Q: A phenylalanine sits on a target helix, in a site that mixes hydrophobic side chains with glutamates. The target is a RelE family toxin from a Bacteroidota toxin-antitoxin system, and the binder is a nanobody.

Target: MDKVREVIAYQNHFENFLRKQTEKVQNKIYKVIEAIETLERVPETYLKPIKTKKGLFEARIQLGSNIWRVFCFFDKGKLVILLNGFQKKSQKTPPKEIEKASKLMDQYFAEKDPEKKKRTKK

Starting nanobody: QVQLQESGGGLVQPGGSLRLSCAASGFTISGYPMSWVRQAPGEGREWVSYIHAIIDKGYYADSVKGRFTIARDNVKNTLYLLMDSLKSDDTAVYYCARGKPGSPNYYKPEALDVWGQGTQVTVSS

The predicted pose of the binder on its target:
């Protein structure tokens, strides 16, 4: 199956989250990542936008009754950048996790942006 | 400074094994696709393998599939190529390289933005 997207991570935030998970949970996370990379249309069961921050998405992982979320965003449509993740323990996503993801996304583009802004001025 | 340094090359007999190492400095290999590329004397560069940025999954050229294994150790910040059942056709300088994020097809040199200096592997009877 050919990839239609590429998934990478920004800094070590995703790796730090991943290392805390059991092997079964890690394998489920990998299956969701593979789905994001290979499915032409990714179902909302795997990937859903965050309403409170434009451009931010959550990758959605479930194993039995346990739920995890990994924040991510798109860079150039086909590149997906993983950020922080957490286990969801209540109905609401903690605002602190969304704020962290939003800051990381802004930092990513700011690091890229000073020299790349030239593309928009041409 | 972002750098890659290969080591572990040498002379080996056909059927032998070798482990190449690629130490990274100035960045962490976690989160990047990483590749091995080789160049035999008088030939162009040939992609050998790459490893997914996130998932512990390697991809291999048909010529090495089943004989070579790519791996990474995020603690040591080091990429490996484990080479088994070596043949004379495997004789080459082996380079490790970092994939450009958003540049698909890490089997192409254009998709790689940081290169090591190479380590020589010679398979000779």
């Amino acid at each position: 199956m050919d990839k239609v997207r590429e998934v990478i991570a920004y800094q070590n935030h995703f790796e730090n989250f991943l290392r805390k998970q059991t092997e079964k949970v890690q394998n489920k996370i990998y299956k969701v990542i593979e789905a994001i990379e290979t499915l032409e249309r990714v179902p909302e069961t795997y990937l859903k936008p965050i309403k409170t921050k434009k451009g931010l998405f959550e990758a959605r992982i479930q194993l039995g009754s346990n739920i995890w979320r990994v924040f991510c965003f798109f860079d150039k449509g086909k590149l997906v950048i993983l950020l922080n993740g957490f286990q969801k323990k209540s109905q609401k996503t903690p605002p602190k996790e969304i704020e962290k993801a939003s800051k990381l996304m802004d930092q990513y583009f700011a690091e890229k942006d000073p020299e790349k802004k030239k593309r928009t001025k041409k | 400074q972002v750098q890659l340094q290969e080591s572990g090359g040498g002379l080996v007999q056909p059927g032998g094994s070798l482990r190449l190492s690629c130490a990274a400095s100035g960045f962490t290999i976690s989160g990047y696709p990483m590749s091995w590329v080789r160049q035999a004397p008088g030939e162009g560069r040939e992609w050998v393998s790459y490893i997914h940025a996130i998932i512990d999954k390697g991809y291999y050229a048909d010529s090495v599939k089943g004989r070579f294994t790519i791996a990474r150790d995020n603690v040591k910040n080091t990429l490996y190529l484990l080479m088994d059942s070596l043949k004379s056709d495997d004789t080459a300088v082996y380079y490790c390289a970092r994939g450009k994020p958003g540049s698909p097809n890490y089997y192409k040199p254009e998709a790689l933005d940081v290169w090591g200096q190479g380590t020589q592997v010679t398979v000779s009877s």

How do they meet?

A: All structures and binding effects here are computed rather than measured, and numbering is sequential along each chain. That phenylalanine is target Phe14, which the nanobody reaches with CDR2. CDR3 lies against target Glu6 and Ile8, while CDR1 Ser30 and framework Asn74 touch target Glu15.

Q: What does the nanobody substitution p.Ile55Val do?

A: Ile55, in CDR2, rests against Tyr30, Ile33 and Glu34 on a target helix. With valine, predicted affinity is lower than for the start. No reliable pose emerges, but the shorter side chain may cover less of that helix.

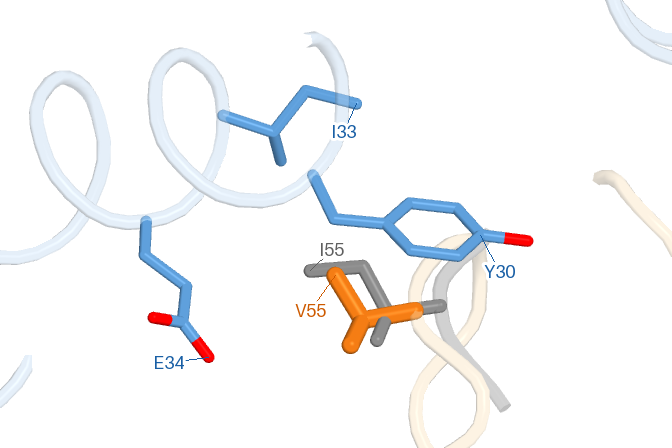
Binder p.Ile55Val, with the old side chain in gray, the new one in orange, and target Tyr30, Ile33 and Glu34 in blue. Throughout, dashed lines are the polar contacts of just the one model drawn; the description keeps to bonds found in a majority of the models.

Q: And p.His52Arg together with p.Ile55Val?

A: His52, also in CDR2, lies against target Glu37 and hydrogen-bonds to it, while Ile55 has its helix contacts. The pair is predicted to be strongly deleterious, with no dependable placement. Since valine alone costs less, arginine probably adds harm: its charge suits glutamate, but its length may not.

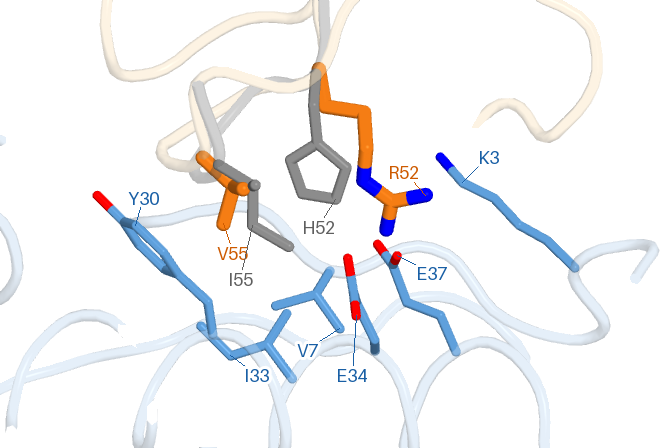
Binder p.His52Arg and p.Ile55Val, overlaid on the earlier pose, near target Tyr30, Ile33, Glu34 and Glu37.

Q: What about p.Tyr106Asp in CDR3?

A: Tyr106 leans on target Glu6 and forms a hydrogen bond with it. Predicted affinity is lower. The new contacts are uncertain, though aspartate plausibly loses the ring's reach and brings a negative charge near another.

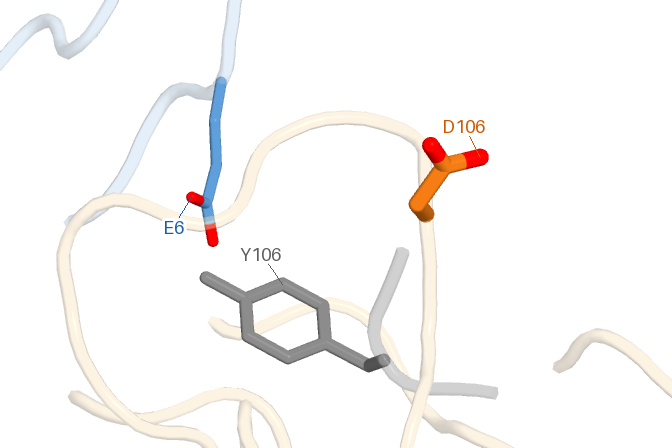
Binder p.Tyr106Asp, overlaid on the earlier pose, beside target Glu6.

Q: How does p.Ile54Phe fare?

A: Ile54 of CDR2 nestles among target Val7, Ile8, Ala9, Phe14, Ile33 and Leu82. The substitution is predicted to be deleterious, and the binding geometry is unresolved. Phenylalanine is hydrophobic like this pocket, so the ring's shape or bulk is the likelier problem.

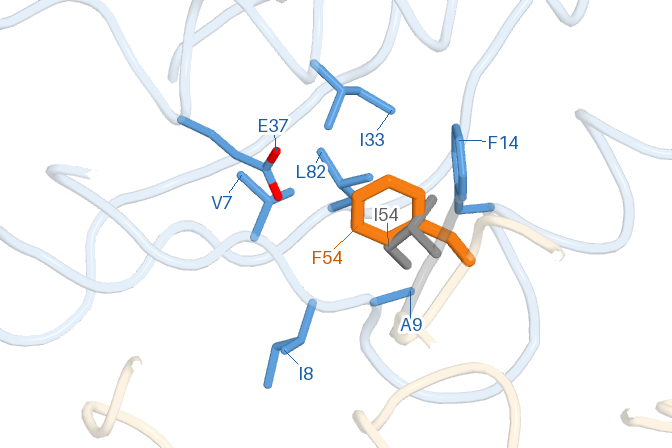
Binder p.Ile54Phe among target Val7, Ile8, Ala9, Phe14, Ile33 and Leu82.

Q: The next step combines p.His52Asp and p.Ala53Pro. What happens?

A: His52 bonds to target Glu37, and its CDR2 neighbour Ala53 touches target Ile8. Predicted affinity is much lower, without a trustworthy pose. Aspartate may repel Glu37 and proline may constrain the loop, but their effects cannot be separated.

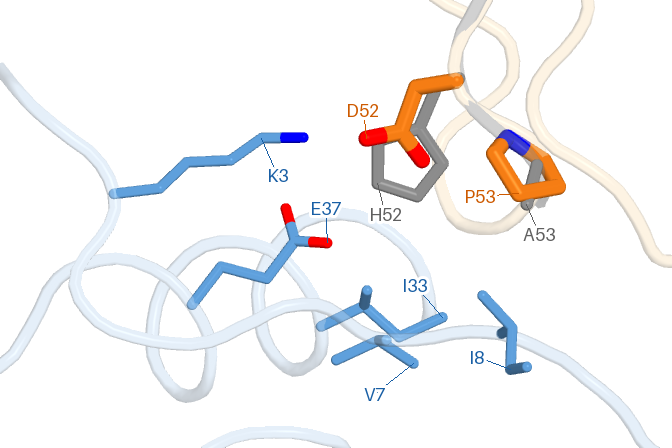
Binder p.His52Asp and p.Ala53Pro, overlaid on the earlier pose, near target Ile8 and Glu37.

Q: What of p.Tyr50Trp with p.His52Gln?

A: Tyr50 of CDR2 only grazes target Lys3, while His52 engages target Glu37. This step is predicted to be strongly deleterious. The complex is poorly defined; glutamine might miss histidine's bonding geometry, or tryptophan might crowd its surroundings.

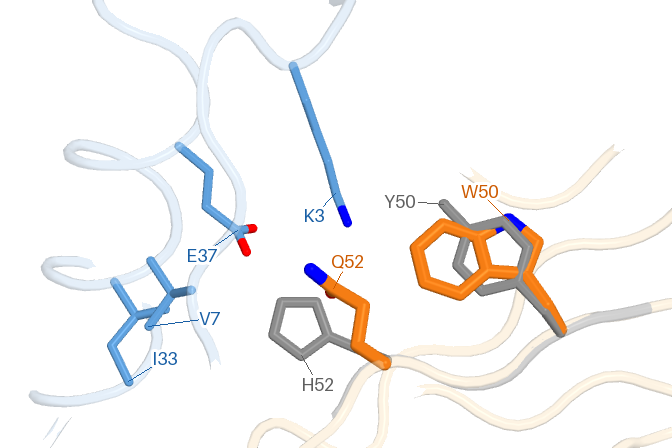
Binder p.Tyr50Trp and p.His52Gln, overlaid on the earlier pose, near target Lys3 and Glu37.

Q: And p.His52Ile alone?

A: Here only the partner of target Glu37 changes. Predicted affinity is much lower. There is no reliable structure to inspect, but an isoleucine side chain cannot hydrogen-bond, which suggests that histidine's polar contact matters.

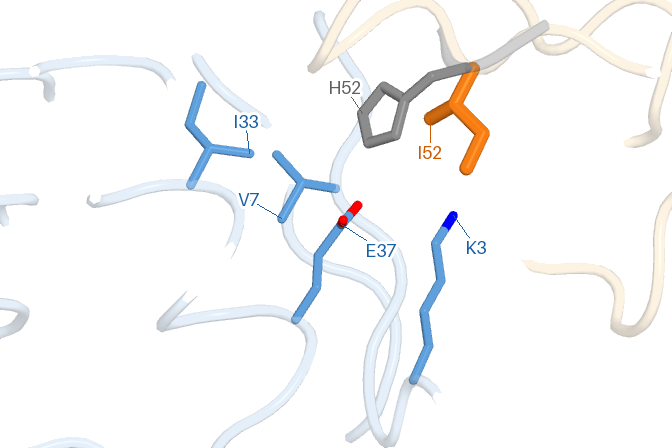
Binder p.His52Ile, overlaid on the earlier pose, with target Lys3, Val7, Ile33 and Glu37.

Q: What follows from p.Ile55Met and p.Ser103Arg?

A: Ile55 sits on target Tyr30, Ile33 and Glu34, and Ser103 of CDR3 brushes target Glu6. Together the substitutions are predicted to be strongly deleterious, leaving the placement uncertain. Both new side chains are longer and more flexible, and either could fit poorly.

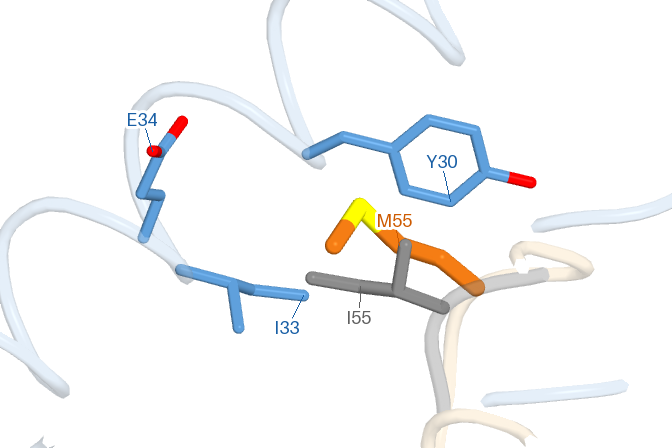
Binder p.Ile55Met beside target Tyr30, Ile33 and Glu34.

Q: In CDR1, what does p.Pro33His do?

A: Pro33 makes only glancing contact with target Glu6 and Ile8. Predicted affinity is lower, so the starting nanobody remains the best design so far. No clear pose emerges, and such light contacts do not explain the loss; proline may help shape the loop.

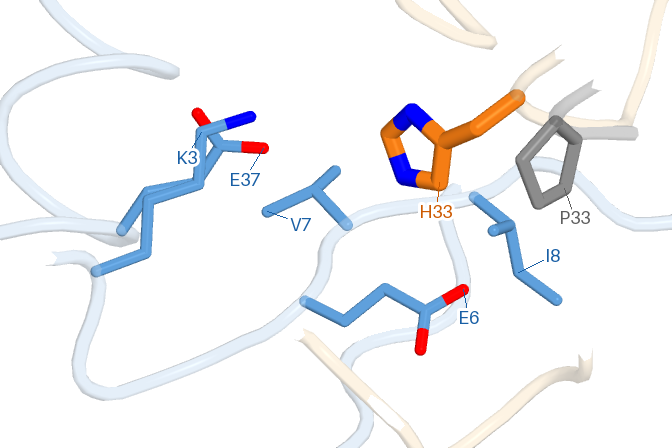
Binder p.Pro33His near target Glu6, Val7 and Ile8.

Q: In CDR3, what does p.Pro104Gly do?

A: Pro104 has no consistent contact with the target. With glycine, predicted affinity is higher, and this becomes the best design so far, carrying Gly104 forward. The glycine merely skims target Glu6, so direct contact explains little. A freer backbone may let CDR3 settle more comfortably.

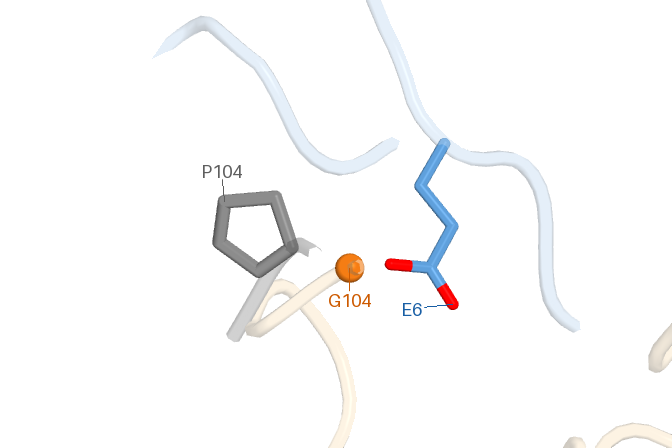
Binder p.Pro104Gly beside target Glu6.

Q: On that background, how do p.Ala53Ile and p.Ile54Val fare?

A: Binder Ala53 touches target Ile8, and binder Ile54 occupies the pocket by target Phe14. The combination is predicted to be strongly deleterious, with no settled arrangement. Isoleucine could crowd the target strand, valine could underfill the pocket, or both.

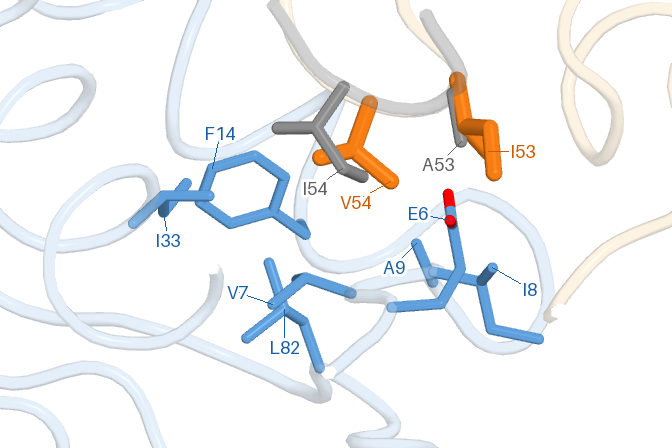
Binder p.Ala53Ile and p.Ile54Val with target Val7, Ile8, Phe14, Ile33 and Leu82.

Q: What about p.His52Glu with p.Ala53Pro?

A: His52 hydrogen-bonds to target Glu37, and Ala53 rests on target Ile8. Predicted affinity is lower than for the best design so far. Binder Glu52 forms a salt bridge with target Lys3 instead, while Pro53 only brushes target Glu6, Val7 and Ile8. The new charge pair apparently does not make up for the lost bond and looser packing.

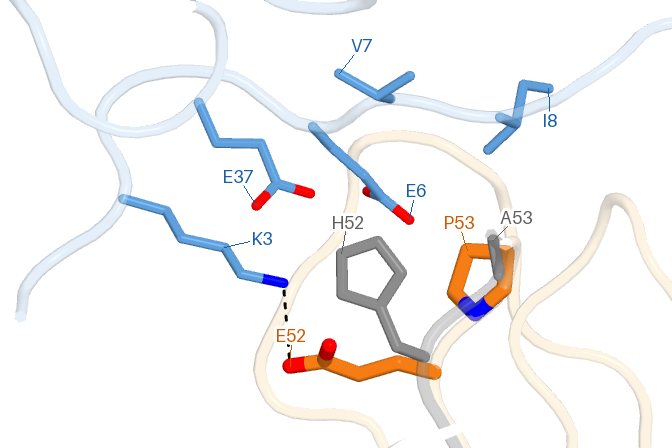
Binder p.His52Glu and p.Ala53Pro with target Lys3, Glu6, Val7, Ile8 and Glu37.

Q: And p.Ile55Val with p.Asp56Pro?

A: Ile55 contacts target Tyr30, Ile33 and Glu34, while Asp56, next along CDR2, scarcely reaches Tyr30. This step is predicted to be beneficial, and both substitutions join Gly104 in the best design so far. Val55 and Pro56 each pack against target Tyr30, although valine gives up the other helix contacts. Proline may brace the loop and offer the aromatic ring a nonpolar surface. Valine alone is predicted to be deleterious in the starting nanobody, so context seems to matter, but no variant isolates Pro56.

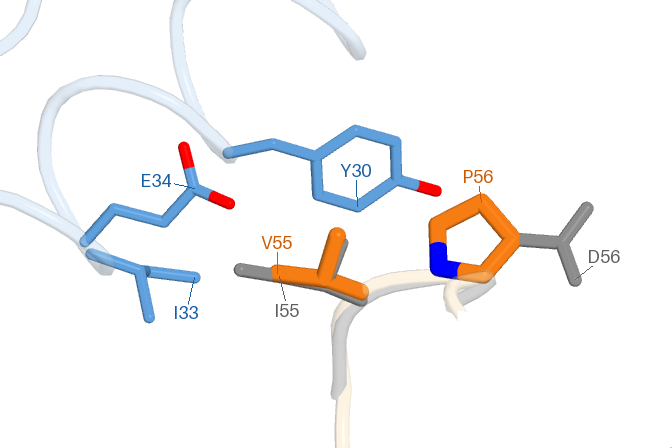
Binder p.Ile55Val and p.Asp56Pro beside target Tyr30, Ile33 and Glu34.

Q: What happens with p.Ile54Tyr?

A: Ile54 still lies among target Val7, Ile8, Ala9, Phe14, Ile33 and Leu82. Predicted affinity is much lower, and no credible pose results. As with phenylalanine, the ring probably fits badly, and burying a hydroxyl could add a cost.

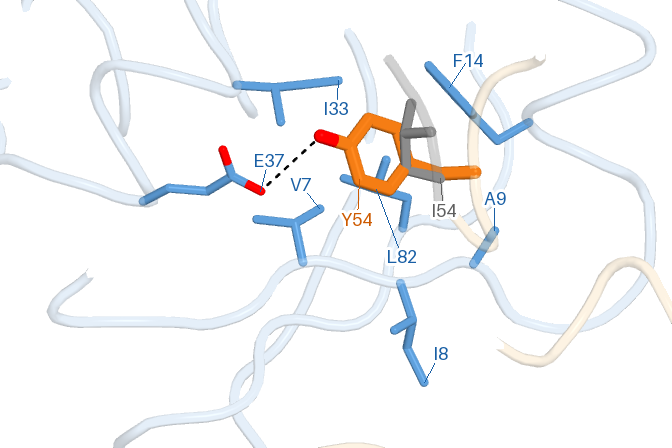
Binder p.Ile54Tyr among target Val7, Ile8, Ala9, Phe14, Ile33 and Leu82.

Q: How about p.Pro101Leu and p.Tyr106His?

A: In CDR3, Pro101 now rests on target Ile8 and Leu79, and Tyr106 both packs against and hydrogen-bonds to target Glu6. The pair is predicted to be strongly deleterious. Leu101 keeps only Ile8, and His106 keeps only the hydrogen bond.

Elsewhere, binder Lys57 gains a salt bridge to target Glu34, and binder Ser103 a backbone hydrogen bond to target Glu6. However, binder Ser30, Ala53 and Ile54 lose their packing against target Glu15, Ile8 and Ile33, respectively. The nanobody seems to shift, gaining polar contacts that do not repay the lost fit, and either substitution could be responsible.

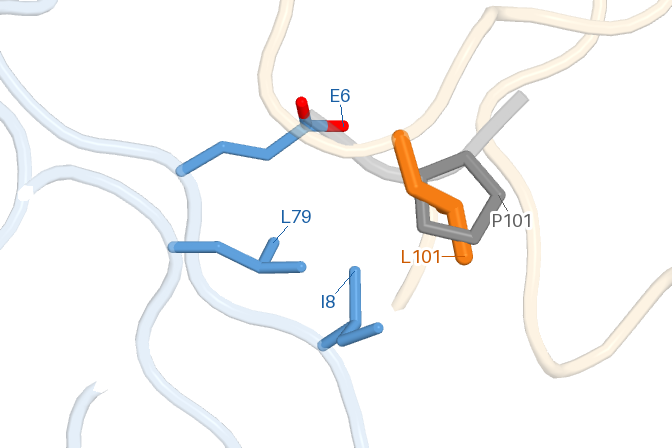
Binder p.Pro101Leu with target Glu6, Ile8 and Leu79.

Q: What do p.Ile54Leu and p.Pro101Gly do?

A: Binder Ile54 fills its hydrophobic pocket, and Pro101 covers target Ile8 and Leu79. Predicted affinity is much lower. Leu54 retains most pocket contacts but loses target Ala9, while Gly101 only grazes target Glu6 and Leu79. Altered branching, loss of the proline ring, or both may loosen the interface.

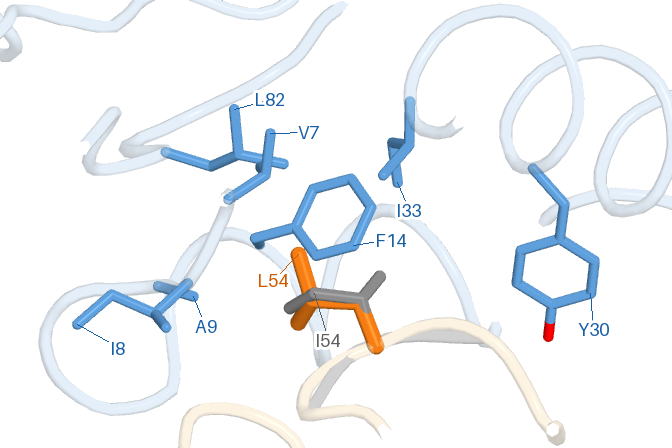
Binder p.Ile54Leu among target Val7, Ile8, Ala9, Phe14, Ile33 and Leu82.

Q: Which design is best overall?

A: It carries p.Ile55Val, p.Asp56Pro and p.Pro104Gly: QVQLQESGGGLVQPGGSLRLSCAASGFTISGYPMSWVRQAPGEGREWVSYIHAIVPKGYYADSVKGRFTIARDNVKNTLYLLMDSLKSDDTAVYYCARGKPGSGNYYKPEALDVWGQGTQVTVSS

Its predicted affinity is much higher than at the start, and the interface is modelled with moderate confidence. In this model, the backbone of binder Gly104 hydrogen-bonds to target Glu6, binder Gly31 bonds backbone to backbone with target Ala9, and binder Asn74 hydrogen-bonds to target Glu15.

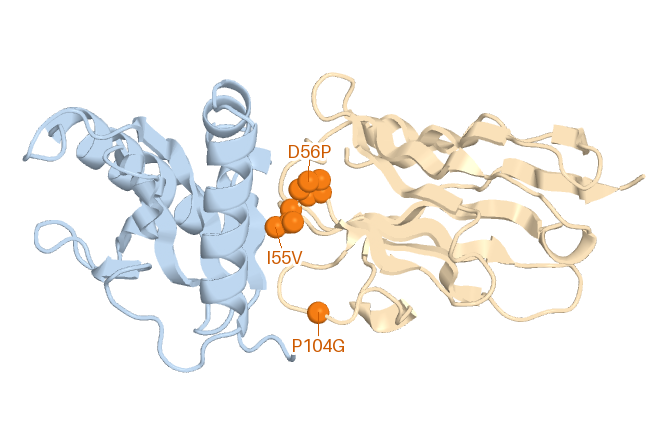
The whole final complex, with the target in pale blue, the binder in pale orange, and side chains that differ from the start as orange spheres.

Q: What does this target want from a binder?

A: The predictions favor isoleucine at binder position 54, in the pocket by target Phe14, and histidine at 52 to hydrogen-bond with target Glu37. They favor compact nonpolar side chains around these: binder Ala53 and Pro101 on target Ile8, and Val55 paired with Pro56 on target Tyr30. At target Glu6, they favor hydrogen bonds from binder Tyr106 and the backbones of Gly102 and Gly104.

They argue against aromatic rings at binder position 54, replacing His52, aspartate at 106, histidine at 33, and valine at 55 as a lone change. Other aliphatic residues at 54 and replacements at 53 or 101 also fare poorly, though only combinations show this. Overall, the predictions favor preserving close packing over trading it for new salt bridges.